Mutating a minibinder against anaerobic ribonucleoside triphosphate reductase

Target, from the bacterial anaerobic ribonucleoside triphosphate reductase: MTPHVMKRDGCKVPFKSERINEAILRAAKAAGVDDADYCATVAEVVSQQMQGRAQVDISEIQTAVENQLMSGPYKQLARAYIEYRHDRDSQREKRGRLNQEISRPG

Starting design, a 67-residue minibinder: SKNLSAEERKDLKAAIAVAKDFLKIAKKAGSFSKMSKSSRAGFIYILNKIERYGGKDEAIKILLALQ

Backbone model:
Amino acid sequence: MTPHVMKRDGCKVPFKSERINEAILRAAKAAGVDDADYCATVAEVVSQQMQGRAQVDISEIQTAVENQLMSGPYKQLARAYIEYRHDRDSQREKRGRLNQEISRPG
Amino acid sequence: SKNLSAEERKDLKAAIAVAKDFLKIAKKAGSFSKMSKSSRAGFIYILNKIERYGGKDEAIKILLALQ
């Protein structure tokens, strides 16, 4: 059974482990960590933690990833993921949308 | 004082290590205020997490080193 993710705006989307892996890989790139196998392993572990649940909050997934990265060998990756998490939360709701418009396309 | 499980103590130790990495970033930037907005928010978040695990003394040490 594939759980649904409850986003902060109340929308439900299917749970996809690929999205978790992509988020970790972006943090790894920012931190200069070149270990795609480790990133995929973390995404799988978090995905297994969410199995059997009909619904999970996005914040639960993010916290599980954070905890896994913090317990791992790359403290800079954990730091970068934490930075991304706070930037991601702010960006979606208000100034993030505006900042994206200004900084993306001319 | 807190009675932490072995897992919670490991988590506290890991959080302290991450906070020290944030401290390196702050020193490279020159000060806390010169860090990016997301770096500052993340630093505060991890310091609060350390305090919630009962590591207030460790969090204070990191804050003092930041000054």

The site is a largely helical stretch of the target, in which the nonpolar Met70 and Ile82 lie among charged side chains. From the binder's first helix, Ala14 rests on target Met70 and Ala17 on Lys75. Val18, Asp21, Phe22 and Ile25 gather around target Arg79, with Asp21 forming a salt bridge and Phe22 also reaching Ile82 and Glu83. From the second helix, Ser39 hydrogen-bonds to target Glu83, Tyr45 hydrogen-bonds to Glu66 and Arg85, and Lys49 pairs with Glu66.

All structures, and all verdicts on binding, are computed rather than measured. Each step mutates the working design, the best binder sequence so far, and is compared with it.

The first step makes A14S/F22E/S38W/K49S, and computed binding goes down sharply. The model cannot place the variant with confidence. F22E puts an acid where a ring lay against target Ile82 and Glu83, and K49S removes the charge that paired with target Glu66. Either could be costly, but the polar serine by target Met70 and the bulky tryptophan by Asp87 may also contribute.

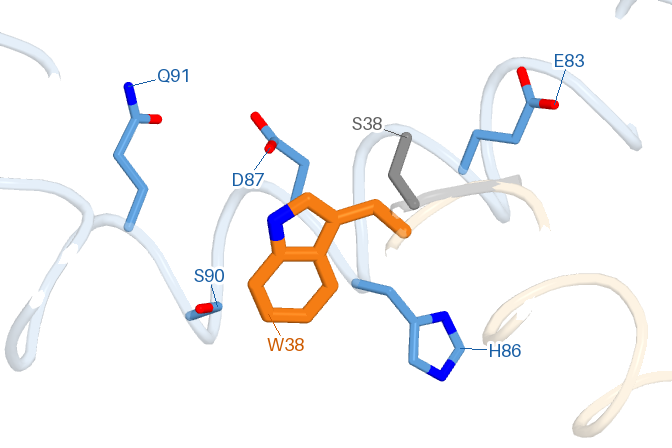
S38W overlaid on the earlier pose near target Glu83, His86 and Asp87, with the old side chain gray, the new one orange and target residues blue. Each close-up shows one of several predicted models, with close polar atoms joined by dashes; a bond that most other predictions lack is treated as absent in the text.

K2L/D21I/S38K/A41K is a much poorer predicted binder, with no reliable docking. Isoleucine cannot replace the salt bridge from Asp21 to target Arg79. That is a plausible cause, although the two lysines added near target His86 and Asp87 and the loop mutation are not tested separately here.

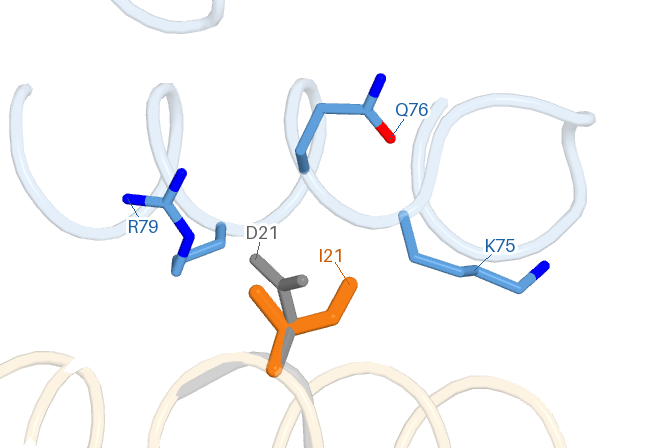
D21I overlaid on the earlier pose, with target Lys75, Gln76 and Arg79.

G42L alone scores far below the working design. Gly42, in the second helix, only grazes target Ile82 and His86, yet the leucine variant has no dependable placement. A glycine with little contact can still matter: having no side chain probably lets this helix approach the target closely.

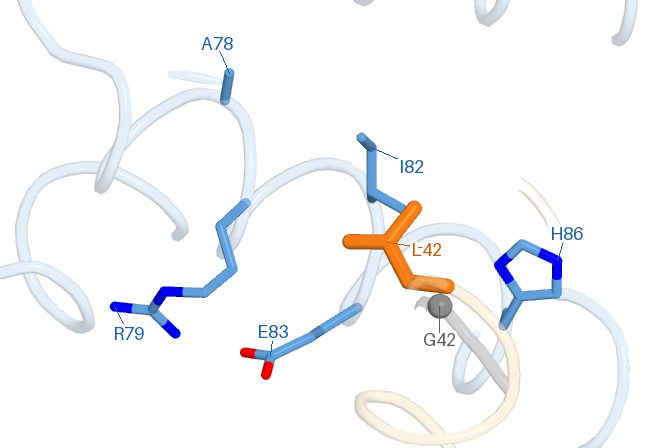
G42L overlaid on the earlier pose, with target Arg79, Ile82, Glu83 and His86.

A17Q is less likely to bind, by the model. Alanine sits against target Lys75, whereas the longer glutamine hardly meets it. The neutral amide appears to give up a snug contact and supply nothing in return. The starting sequence remains the working design.

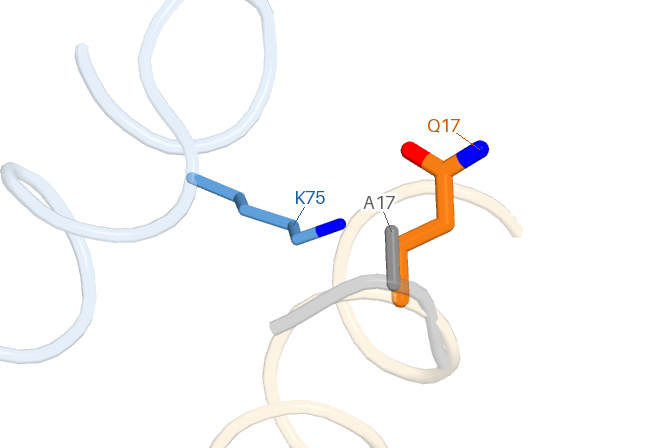
A17Q beside target Lys75.

With A14N, computed binding goes up. Asparagine keeps the contact with target Met70, extends to Ser71 and donates or accepts a hydrogen bond at Lys75. A modest polar side chain seems able to reach these neighbors without disturbing the fit. This variant becomes the working design.

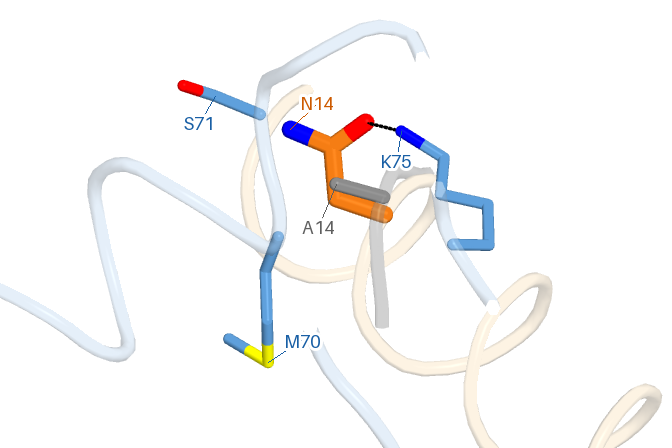
A14N with target Met70, Ser71 and Lys75.

A41K scores about level with the working design. Lysine lies against target His86 just as alanine did, and its charge finds no partner. The position evidently has room for a long, flexible side chain, so A41K is unlikely to explain the second step by itself. Ala41 stays.

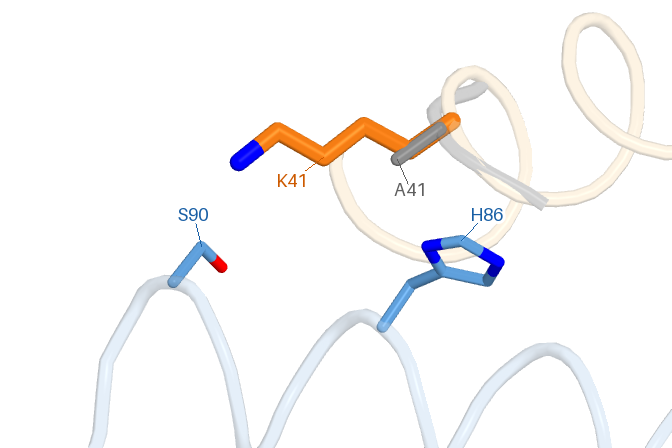
A41K with target His86 and Ser90.

K10Y/N14W/K37I/A41H is far less likely to bind, by the model, and its position on the target is uncertain. Lys10 and Lys37 made only glancing contacts, while Asn14 was fitted against target Met70, Ser71 and Lys75. Tryptophan may be too large there, though the other mutations could share the blame.

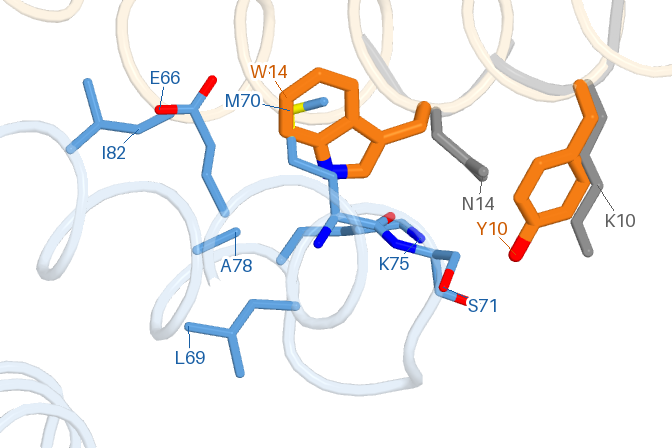
N14W and K10Y overlaid on the earlier pose, with target Met70, Ser71 and Lys75.

D11L/K13E/I25K/S38K is a better predicted binder. Lys25 keeps the contact that isoleucine made with target Arg79 and adds a salt bridge to Glu83, despite bringing two positive charges close together. Lys38 lies along target Glu83 and Asp87, where serine met only Asp87. Positions 11 and 13 make no consistent contact. Matching lysines to this acidic patch is a reasonable explanation, but the gain belongs to the set, and all four mutations are carried forward.

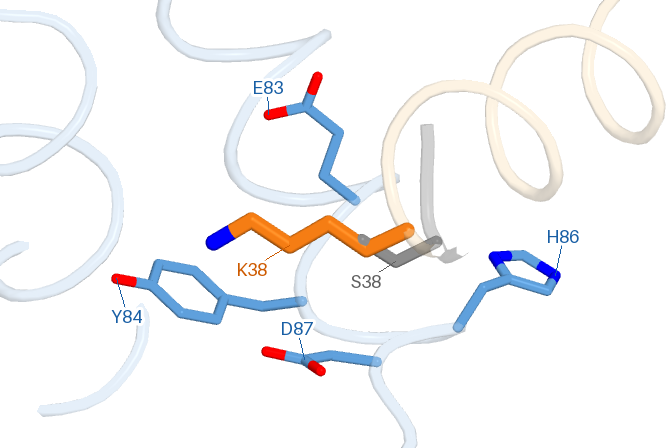
S38K with target Glu83, Tyr84, His86 and Asp87.

K2L/N14A/K20Y/K28R scores above the working design and replaces it. Positions 2, 20 and 28 have no lasting contact with the target. Asn14, which in the current model no longer hydrogen-bonds to target Lys75, returns to alanine, keeping Met70 and releasing Ser71. Elsewhere, Ala15 now meets target Met70 and Lys49 gains a hydrogen bond to Asn67, while Asp21 leaves Gln76. The binder may have settled a little differently, but the contacts do not identify the responsible mutation.

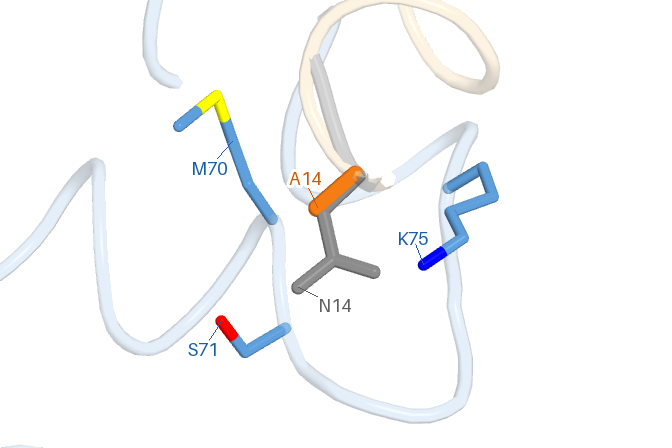
N14A with target Met70, Ser71 and Lys75, the old binder overlaid on the new pose.

A17E leaves computed binding essentially unchanged. Glutamate keeps the contact with target Lys75 and adds a salt bridge, while Ser39 loses some contact with target Glu83. Charge may compensate for length in a way that glutamine could not. An exposed salt bridge also competes with water, so it need not bring a net gain. Ala17 is retained.

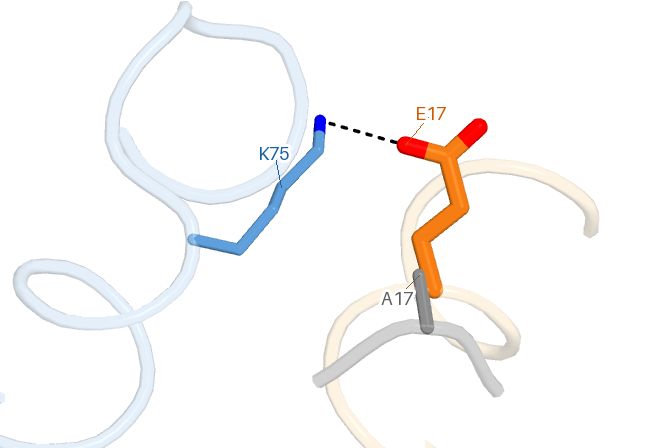
A17E beside target Lys75.

After L11N/G42V/I44L/E51D, computed binding goes down steeply. Position 11, now against target Asn67, keeps that contact, and positions 44 and 51 have no regular partner. Valine presses on target Ile82 and Glu83, and the binder shifts. Phe22 loses both of those residues and Ala17 loses target Lys75, although new contacts form elsewhere. Together with G42L, this suggests that a side chain at 42 wedges the surfaces apart.

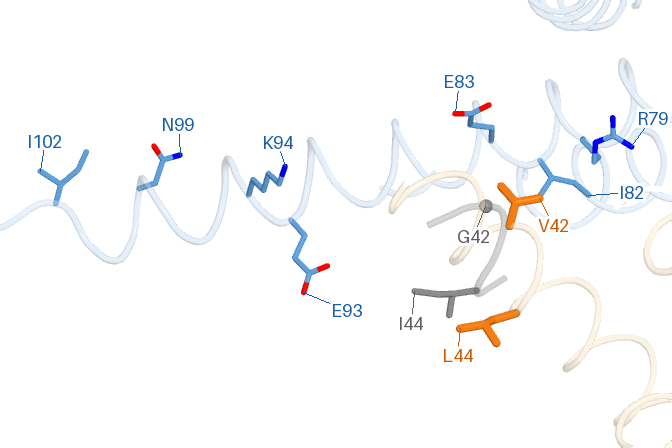
G42V and I44L, with target residues including Arg79, Ile82 and Glu83.

L11Q/F22T/K25R/L47M scores far below the working design, and no trustworthy complex emerges. K25R preserves the charge facing target Glu83, and Leu47 is outside the interface. L11Q alters the contact with target Asn67, but the stronger suspect is F22T, since threonine is too short to span target Arg79, Ile82 and Glu83 as the ring did.

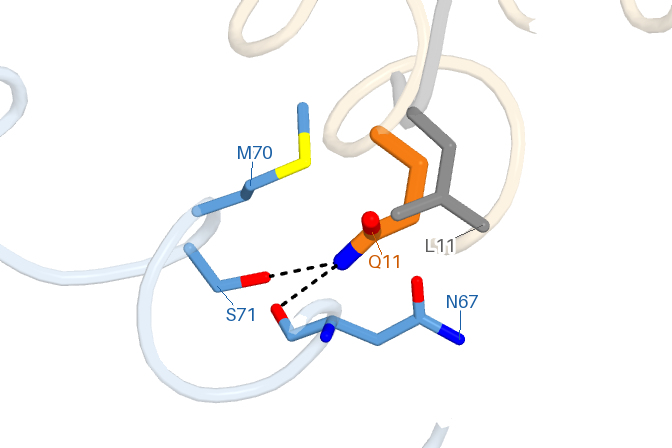
L11Q with target Asn67, Met70 and Ser71.

The single mutation K49L gives a far poorer predicted binder, which the model cannot dock reliably. Lys49 uses its whole side chain: the hydrocarbon stem lies on target Met70, and the amino group pairs with Glu66 and hydrogen-bonds to Asn67. Leucine offers only nonpolar surface, which suggests that the charged tip and its reach are what matter.

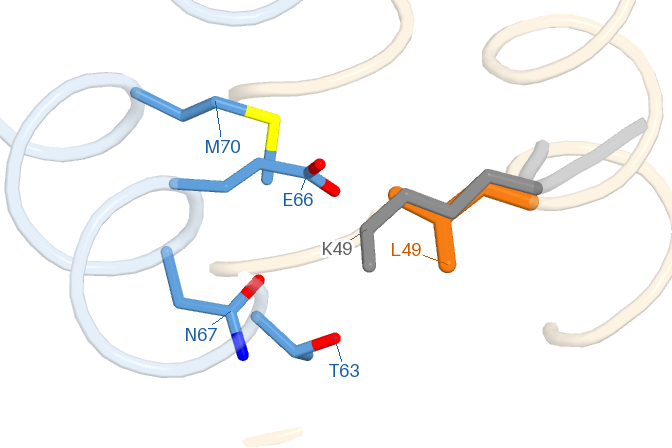
K49L overlaid on the earlier pose, with target Glu66, Asn67 and Met70.

D21E/S39L/K49S/E51R is much less likely to bind, by the model, and has no well-defined placement. Again the charge at 49 is gone. Leucine at 39 also cannot hydrogen-bond to target Glu83, and glutamate at 21 lengthens the partner of target Arg79. The loss of Lys49 may suffice, so little can be concluded about the others.

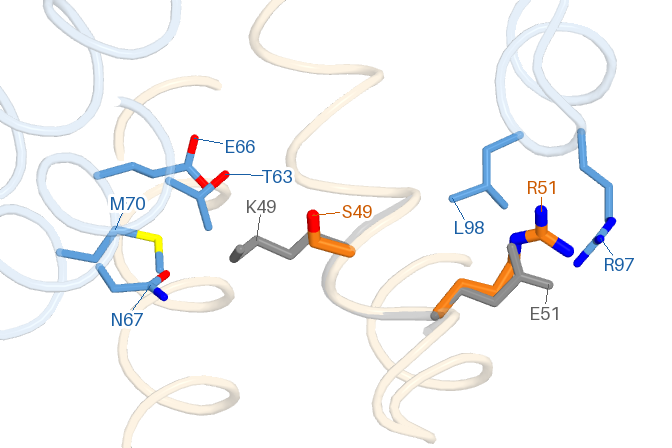
K49S and E51R overlaid on the earlier pose, with target Glu66, Asn67, Met70 and Arg97.

L12R/A14N/E51Y/I60L is an equally good predicted binder, or nearly so, and is not adopted. Only position 14 touches the target. Asparagine regains target Ser71 and Asp21 regains Gln76, while the Ala15 contact with target Met70 and the Lys49 hydrogen bond to Asn67 disappear. This reverses the exchange seen with N14A, so the two residues seem to support alternative, comparable fits in this background.

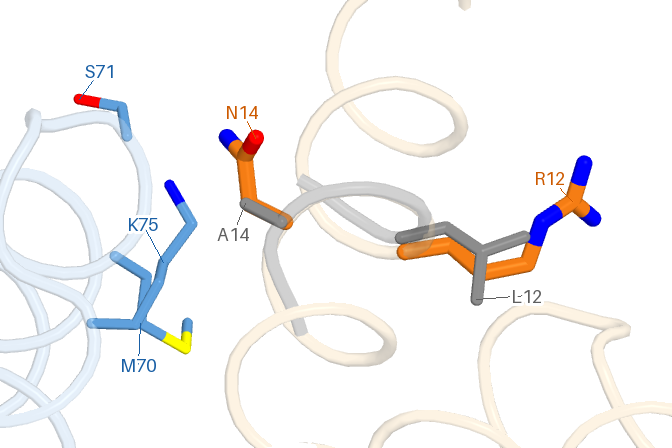
A14N and L12R, with target Met70, Ser71 and Lys75.

A17T/I44N/L47Y/E51D scores far below the working design. Threonine still touches target Lys75, and the other three positions remain away from the target. Yet Ala15 loses target Met70, Phe22 loses Ile82, and Ser39 fits less closely against Glu83. Threonine and asparagine both favor helices less than the residues they replace, so the binder's own structure may be affected. The contacts leave the cause open.

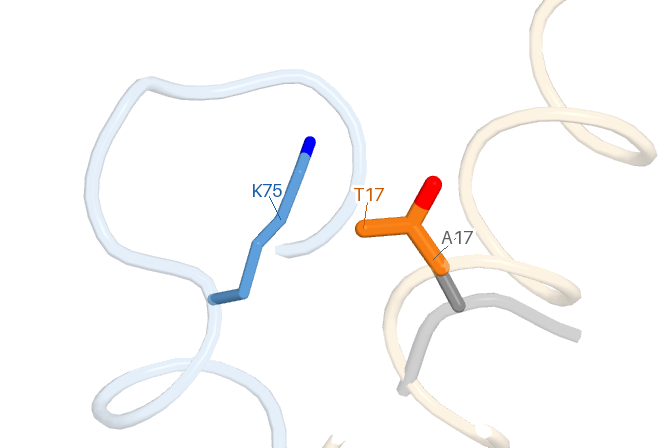
A17T beside target Lys75.

With R28E/K38S/E51P/A65E, computed binding goes down a long way, and the docking becomes uncertain. Of these positions only Lys38 touched the target, along Glu83, Tyr84 and Asp87. The set also makes the binder more negative, which may suit that acidic patch poorly, and puts proline into the second helix, where it cannot donate a backbone hydrogen bond.

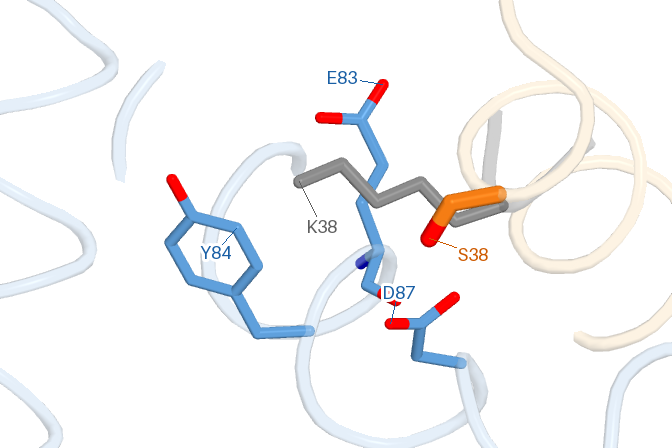
K38S overlaid on the earlier pose, with target Glu83, Tyr84 and Asp87.

L11D/K25I/K38S/E51P is a much poorer predicted binder. Three positions revert to their starting residues. Asp11 loses target Asn67, Ile25 has no salt bridge to Glu83, and Ser38 retains only Asp87. Ala15 and Lys49 also leave target Met70, and Lys49 loses its hydrogen bond to Asn67. This is consistent with the lysines at 25 and 38 being useful, though the proline confounds the comparison.

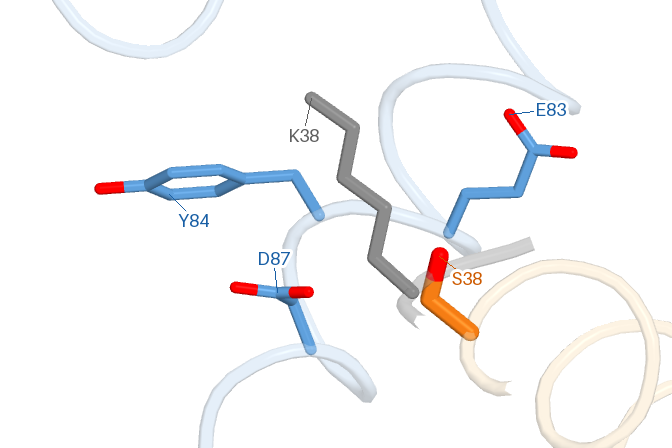
K38S with target Glu83, Tyr84 and Asp87.

V18F/K25Q/S39R/I44G is far less likely to bind, by the model, which finds no convincing arrangement for it. Val18 fits between target Met70 and Arg79, where phenylalanine may be too large. The set also replaces the salt bridge from Lys25 and the hydrogen bond from Ser39, both to target Glu83, and adds a helix-weakening glycine. Any of these could contribute.

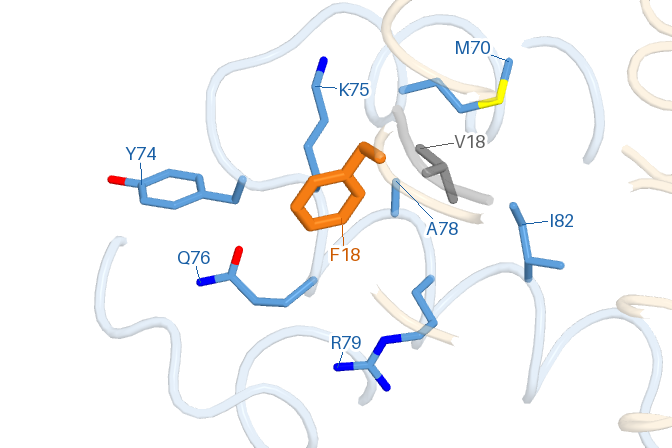
V18F overlaid on the earlier pose, with target Met70, Lys75, Arg79 and Ile82.

The best design is therefore the one from the ninth step, which differs from the start by K2L/D11L/K13E/K20Y/I25K/K28R/S38K. It is a far better predicted binder than the starting design, and its interface is modelled with confidence.

Final design: SLNLSAEERKLLEAAIAVAYDFLKKAKRAGSFSKMSKKSRAGFIYILNKIERYGGKDEAIKILLALQ

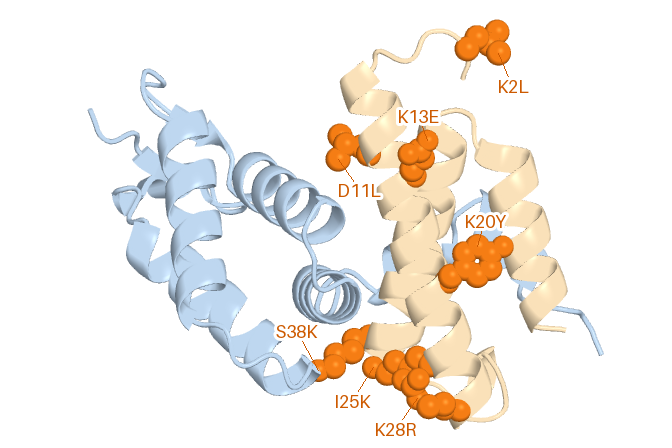
The final complex, with the target pale blue, the binder pale orange and side chains that differ from the start as orange spheres.

The predictions favor a close-fitting pair of helices with charges matched to the target. The clearest evidence, from single mutations, supports lysine at binder position 49, facing target Glu66, Asn67 and Met70, and glycine at 42, next to target Ile82. Position 14 takes alanine or asparagine against target Met70. Position 17 takes alanine or glutamate against target Lys75, but does less well with glutamine.

Evidence from combined mutations supports a compact nonpolar Val18, an acidic Asp21 and an aromatic Phe22 around target Arg79, with Lys25, Lys38 and the hydrogen-bonding Ser39 facing the acidic patch of target Glu83 and Asp87. Tyr45 hydrogen-bonds to target Glu66 and Arg85 in both the starting and final models, but was never varied. The predictions argue against a branched side chain at 42 or the loss of charge at 49 and, less directly, against large rings at 14 and 18 or helix-breaking residues even away from the interface.